Interviewer: The target is a NusG domain-containing protein from Demequina.

Target sequence: MSRHRKASIVATTFAAVALAGCTDAGGLEIMNETDAGIEVNVDGIVDMVEPYGGVIYLDHGCTEGDVTITLADGTNLSVVGPVCPPDRIVVRDGAAALVTPASDG

Starting binder: MKFLKIKLNRKIVEENGKEYMRYKFDVYQYDEDEPEDEIPVEQIIIKSKKLGPSDEELDKIIELVKSIVEENVDKGDIEGKLEEVVINN

Modelled complex:
Amino acid sequence: MSRHRKASIVATTFAAVALAGCTDAGGLEIMNETDAGIEVNVDGIVDMVEPYGGVIYLDHGCTEGDVTITLADGTNLSVVGPVCPPDRIVVRDGAAALVTPASDG
Amino acid sequence: MKFLKIKLNRKIVEENGKEYMRYKFDVYQYDEDEPEDEIPVEQIIIKSKKLGPSDEELDKIIELVKSIVEENVDKGDIEGKLEEVVINN
């Protein structure tokens, strides 16, 4: 005798997170893996990134040109663009590298 | 044992005549034996042109940052077990 529908719980709570996971919900990512602040310039948008921090631009998409990075000592680095999500920029050891996410570790 | 706590602060900022929502996630580490002594270990900034995210959109952003923090723990870049996310106004 089926009383009532426990399925009245709306199983339509699809995992919105899963949909974001399909798009990776991310954006253009720049990670600072150094112990000093860095300045990043993405298509004229300038931000300071704290030591061991990061910045993510959710709505940006691919850059129009190179991404430039200024280290605390005044050194300028450049990552040849366009830079597109899901690739990300990692600043480490005085260099900036473009990192393509590897699916399998 | 080390634990991690993430504090979120949001603010609408104006840069070069454009408005953005800036999400500032500050990650603090603390020792189980001294939980009041929080040390900042990571900061993730997220900028979005969307000024009024829904609760669902905010949850996605928080989960993105949690995944970044947990990845960095797994890689050994920071130490601690993520215990809490505190959302400030």

Designer: All structures and binding outcomes here are computed, not measured.

Interviewer: The first variant combines Q43K and K47Y in binder strand 3. Gln43 rests against target Glu50, while Lys47 touches target Tyr57 and forms a salt bridge with target Asp47. What happens?

Designer: Computed binding goes down, so the start remains the running best. Lys43 gains a salt bridge to Glu50. Tyr47 contacts target Ile45, Val55 and Tyr57 and hydrogen-bonds to Asp47. Losing the charge pair with Asp47 may outweigh these gains, though neither replacement is isolated.

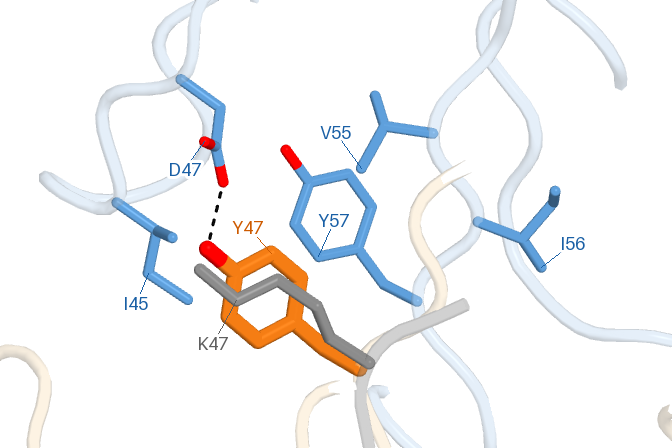
K47Y, with the old side chain gray, the new one orange, and target Ile45, Asp47, Val55, Ile56 and Tyr57 blue. Each close-up shows one of several predicted models, with close polar atoms joined by dashes; only those that persist from model to model count as bonds in the text.

Interviewer: What about S48Y with I68Q? Binder Ser48, in strand 3, touches target Leu58, and Ile68, in helix 1, grazes target Met31 and Ile56.

Designer: This variant is far less likely to bind, by the model, and has no reliable placement on the target. Tyrosine may be too bulky, or glutamine too polar for its hydrophobic neighbours.

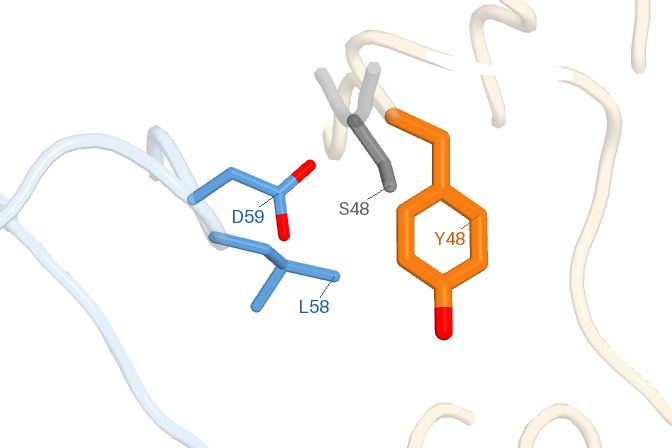
S48Y near target Leu58 and Asp59, with the variant overlaid on the earlier pose.

Interviewer: And E42Q alone? Glu42, in binder strand 3, only brushes target Met31 and Tyr52.

Designer: It is expected to enhance affinity, and the variant becomes the running best. Gln42 hydrogen-bonds to the backbone of Tyr52, and binder Leu64 settles against target Ile56. The amide probably helps because it can donate a hydrogen bond, which a carboxylate cannot.

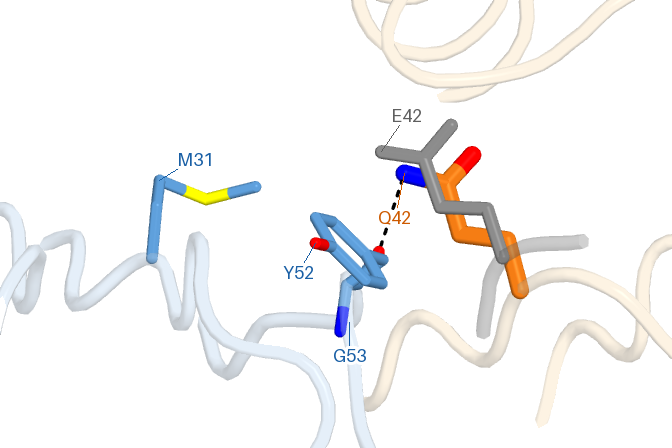
E42Q beside target Met31, Tyr52 and Gly53.

Interviewer: How do E15D and K47A fare? Binder Glu15, in strand 1, sits near the like-charged target Asp47, the salt-bridge partner of binder Lys47.

Designer: The variant is predicted to bind worse than the running best. Asp15 just reaches target Val46. Ala47 keeps its backbone hydrogen bonds but loses the salt bridge, and binder Ser48 leaves target Leu58. Binder Arg22 pairs with Asp47 instead, apparently without making up the loss.

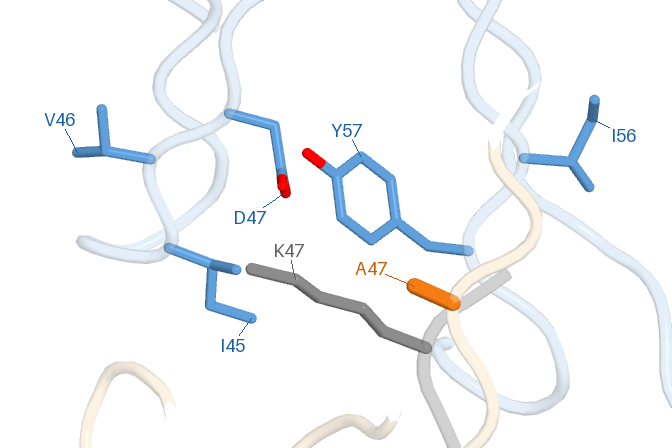
K47A with target Ile45, Val46, Asp47, Ile56 and Tyr57.

Interviewer: Next come N16S and Q43Y. Asn16, in a binder loop, hydrogen-bonds to the backbone of target Gly44, and Gln43 lies against target Glu50.

Designer: Together they are expected to reduce affinity. Ser16 makes no lasting contact, Tyr43 keeps the glutamine's contacts, and binder Ser48 gains a hydrogen bond to target Asp59. The lost loop bond may be the cost, but the tyrosine could contribute.

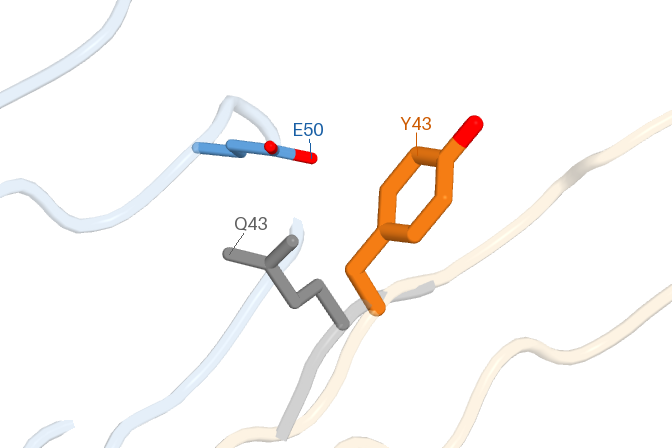
Q43Y next to target Glu50.

Interviewer: What does K75Y do? In the running best, Lys75 of binder helix 1 forms a salt bridge with target Glu33.

Designer: Computed binding is about unchanged, so lysine stays. Tyr75 finds no steady partner. Elsewhere, binder Ile68 gains target Met31, binder Leu64 loses target Ile56, and binder Asp77 is no longer close to Glu33. These gains and losses may cancel.

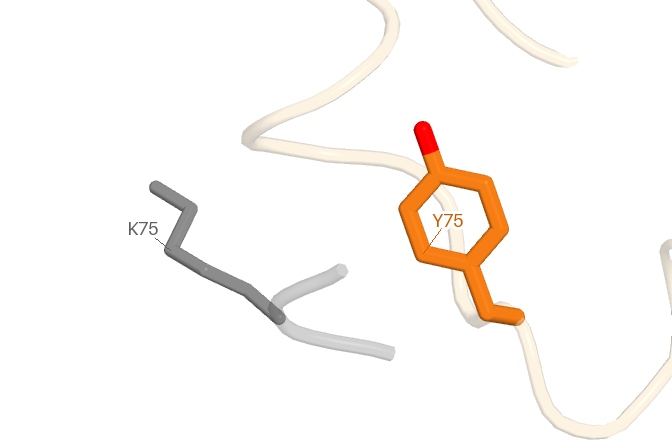
K75Y, with the old binder overlaid on the new pose and no target residue near enough to draw.

Interviewer: And I46W with D77N? Ile46, in binder strand 3, nestles against target Ile56 and Leu58, while loop residue Asp77 lies near target Glu33.

Designer: Computed binding goes down sharply, and no dependable bound arrangement emerges. My inference is that tryptophan overfills the space beside Ile56 and Leu58, although its effect cannot be separated from that of D77N.

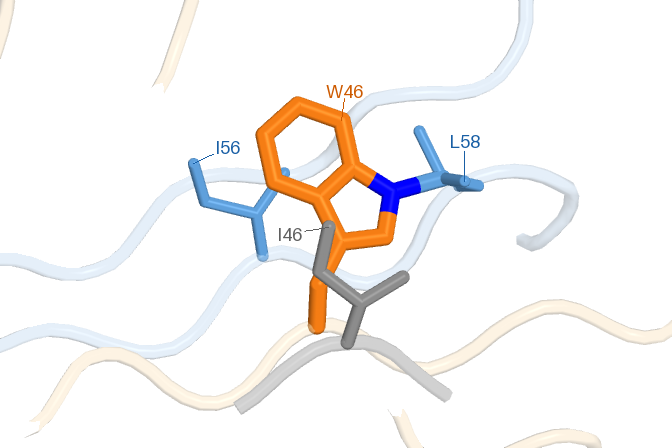
I46W with target Ile56 and Leu58.

Interviewer: Q43K returns, now with D74E. Binder Gln43 touches target Glu50, whereas Asp74, in helix 1, has no regular target contact.

Designer: This variant is predicted to bind about as well as the running best and is not kept. Lys43 again bridges to Glu50, and Glu74 stays unengaged. The bridge may only repay the cost of drawing its charges out of water. This also suggests K47Y was the liability in the first variant.

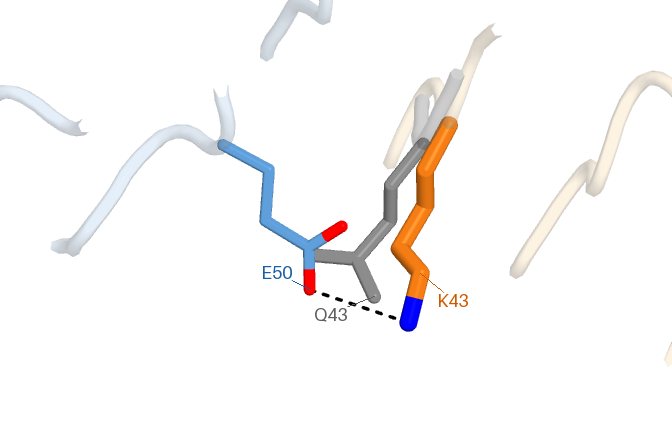
Q43K beside target Glu50.

Interviewer: What about E15I and R22E? Binder Glu15 is still near target Asp47, and Arg22, in strand 2, has no stable partner on the target.

Designer: This is expected to be a stronger binder, and both replacements join E42Q in the running best. Ile15 rests on target Ile45, trading charge repulsion for hydrophobic contact. That plausibly drives the gain, since Glu22 brings its own negative charge near Asp47. Binder Lys47 also loses its close packing with Asp47, though their salt bridge survives.

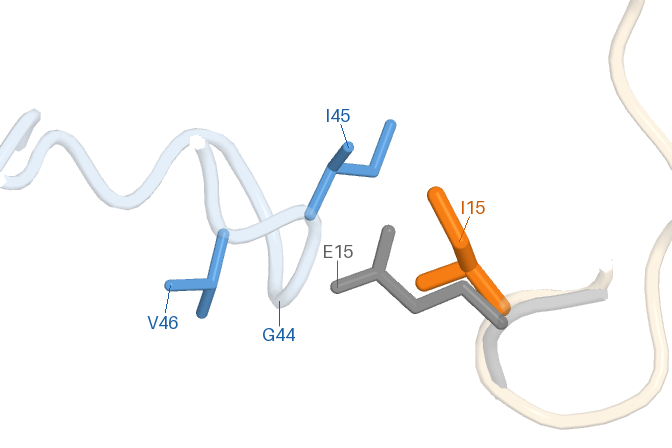
E15I with target Gly44, Ile45 and Val46.

Interviewer: How about I46V alone, where the binder's isoleucine meets target Ile56 and Leu58?

Designer: Expected affinity holds roughly level, and isoleucine is retained. Valine touches the same residues. Both side chains are hydrophobic and beta-branched, which suits a strand and probably makes the missing carbon tolerable.

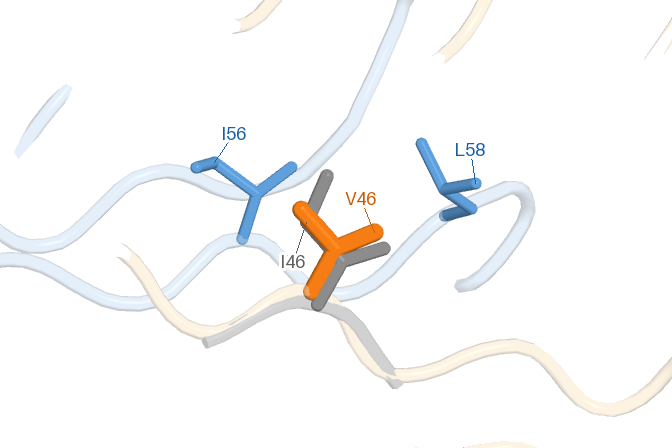
I46V against target Ile56 and Leu58.

Interviewer: And K47N by itself? Binder Lys47 pairs with target Asp47 and lies along target Tyr57.

Designer: The variant is less likely to bind, by the model. Asn47 preserves the backbone bonds and the Tyr57 contact, but offers Asp47 only a neutral hydrogen bond. Binder Asn16 also loses its bond to target Gly44. This single replacement suggests that the long, positively charged side chain matters here.

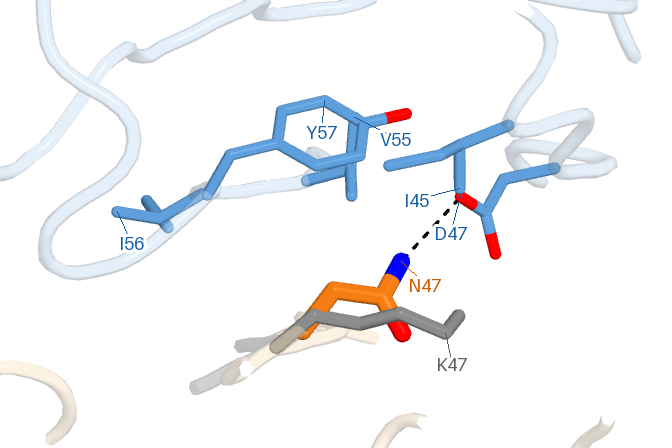
K47N among target Ile45, Asp47, Val55, Ile56 and Tyr57.

Interviewer: I45H and I46F alter neighbours in strand 3. Binder Ile45 touches target Val55 and makes backbone hydrogen bonds with target Gly54 and Ile56, while Ile46 contacts target Ile56 and Leu58.

Designer: The result is expected to be a much weaker binder. All those contacts persist, and His45 adds a hydrogen bond to the backbone of target Met48, so contacts do not explain it. Burying a polar ring or squeezing in phenylalanine might be costly.

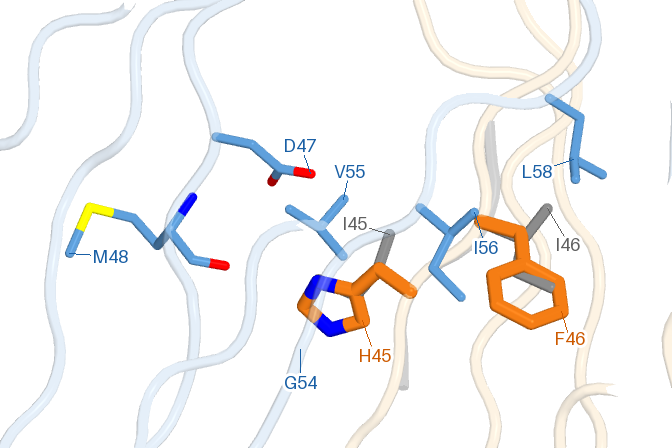
I45H and I46F with target Asp47, Met48, Gly54, Val55, Ile56 and Leu58.

Interviewer: What if K47Y comes with L64I? Binder Lys47 has its bridge to target Asp47, and Leu64, in helix 1, skims target Gly26, Ile56 and Leu58.

Designer: That variant is predicted to bind far worse. Tyr47 hydrogen-bonds to Asp47 and touches target Val55 and Tyr57, while Ile64 keeps the same faint contacts. Binder Ile45 loses Val55, and binder Ile68 loses Ile56. Looser packing may compound the missing salt bridge, with either replacement contributing.

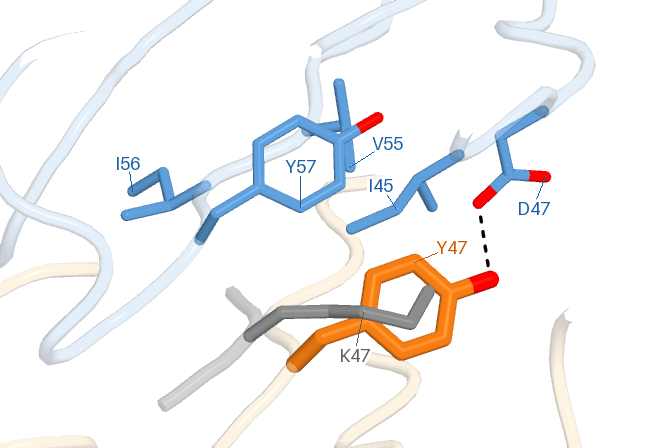
K47Y amid target Ile45, Asp47, Val55, Ile56 and Tyr57.

Interviewer: And I44K with K47Q? Ile44, in binder strand 3, lightly contacts target Met31, Gly53, Gly54 and Ile56, and Lys47 pairs with target Asp47.

Designer: They are expected to reduce affinity greatly, and the binder cannot be placed with any certainty. The pair probably puts a charge into nonpolar surroundings while removing one from beside Asp47.

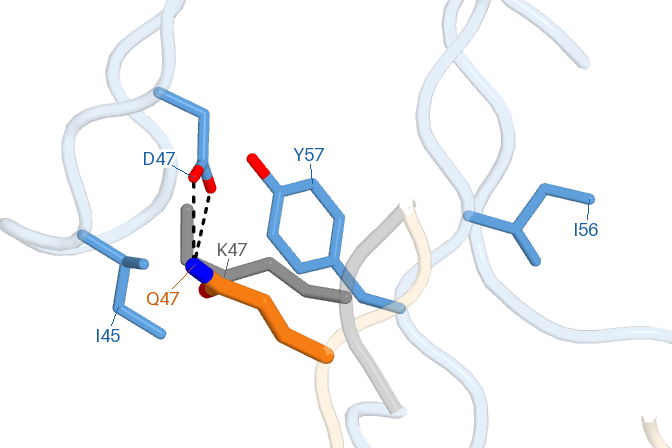
K47Q with target Ile45, Asp47, Ile56 and Tyr57.

Interviewer: What follows from K75L, which replaces the binder lysine paired with target Glu33?

Designer: Computed binding goes down. Leu75 has no persistent target contact, the binder shifts position, and its Asp77 moves away from Glu33. Tyrosine gives up the same salt bridge at little predicted cost, so that loss alone is no explanation. The shift may be what matters.

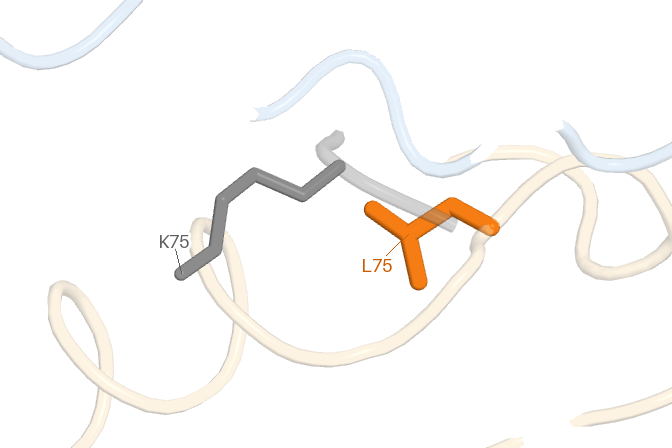
K75L, with the old binder superimposed on the new pose and no target residue within drawing range.

Interviewer: Consider I68W and E71I in helix 1. Binder Ile68 now sits against target Ile56, and Glu71 forms a salt bridge with target Arg88.

Designer: The variant is about as likely to bind, by the model, so neither replacement is carried forward. Trp68 spreads over target Met31, Gly54 and Ile56, and binder Leu64 regains Ile56, but Ile71 has no steady contact. Broader packing may offset the lost bridge.

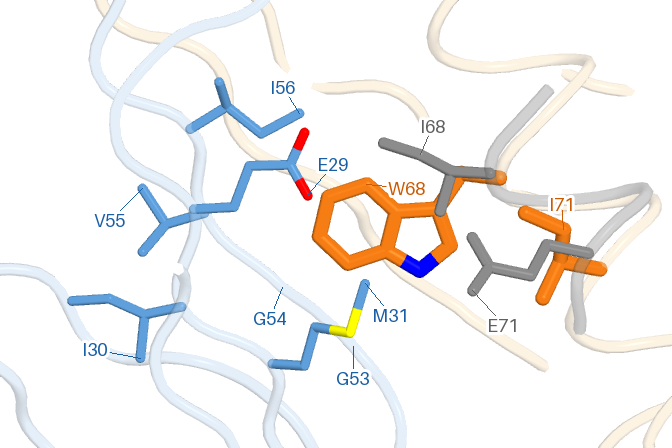
I68W and E71I with target Glu29, Ile30, Met31, Gly53, Gly54, Val55 and Ile56.

Interviewer: What about N72F with D77L? Asn72, in binder helix 1, makes no consistent target contact, and Asp77 sits near the like-charged target Glu33.

Designer: Computed binding goes up, making this the running best. Phe72 lies against target Met31, Glu33 and Tyr52, and Leu77 against Glu33 and Tyr52. Covering this patch and removing the aspartate's charge probably both help, even though binder Glu71 now approaches Glu33. Neither replacement can take sole credit.

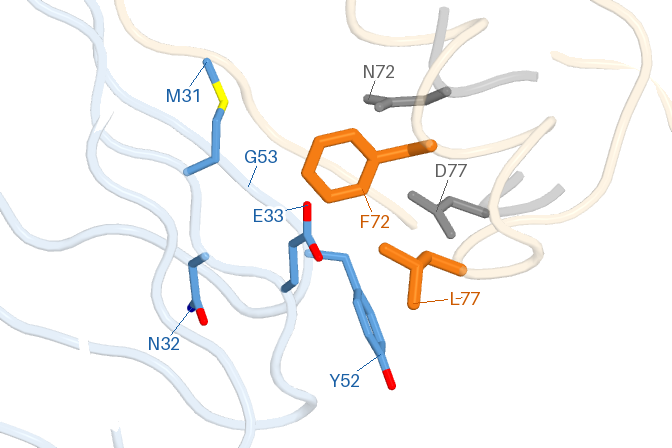
N72F and D77L with target Met31, Asn32, Glu33, Tyr52 and Gly53.

Interviewer: Which design is best overall?

Designer: The one carrying E15I, R22E, E42Q, N72F and D77L. It is predicted to bind far better than the start, with a confidently modelled interface.

Its sequence: MKFLKIKLNRKIVEINGKEYMEYKFDVYQYDEDEPEDEIPVQQIIIKSKKLGPSDEELDKIIELVKSIVEEFVDKGLIEGKLEEVVINN

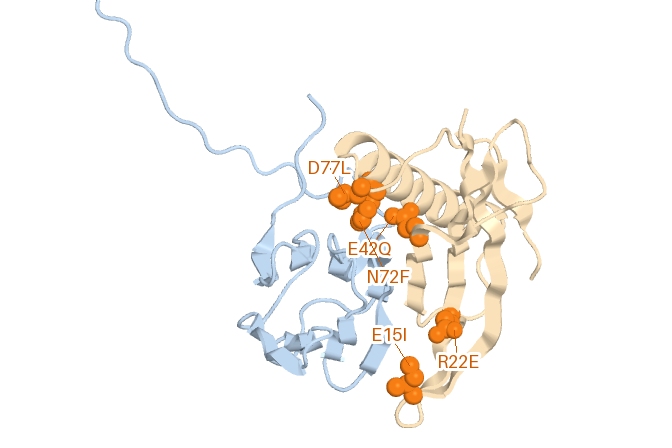
The whole final complex, with the target pale blue, the binder pale orange and side chains that differ from the start as orange spheres.

Interviewer: What does this target want from a binder?

Designer: The predictions favor a strand that pairs, through the backbone of binder positions 43, 45 and 47, with target Gly54, Ile56 and Leu58. Along it they prefer glutamine at 42, isoleucine or valine at 46, and lysine at 47 to meet target Asp47. The best design also keeps isoleucine at 44 and 45.

Around that strand they favor hydrophobic contact, judging from paired replacements: isoleucine at binder position 15 against target Ile45, and phenylalanine at 72 with leucine at 77 over the patch around target Tyr52. Position 68 appears to accept isoleucine or tryptophan.

They argue against replacing binder Lys47 or putting leucine at 75. Aromatic rings at 46 or 48, and polar or charged side chains at 44, 45 or 68, also look risky, although each appears only alongside another replacement.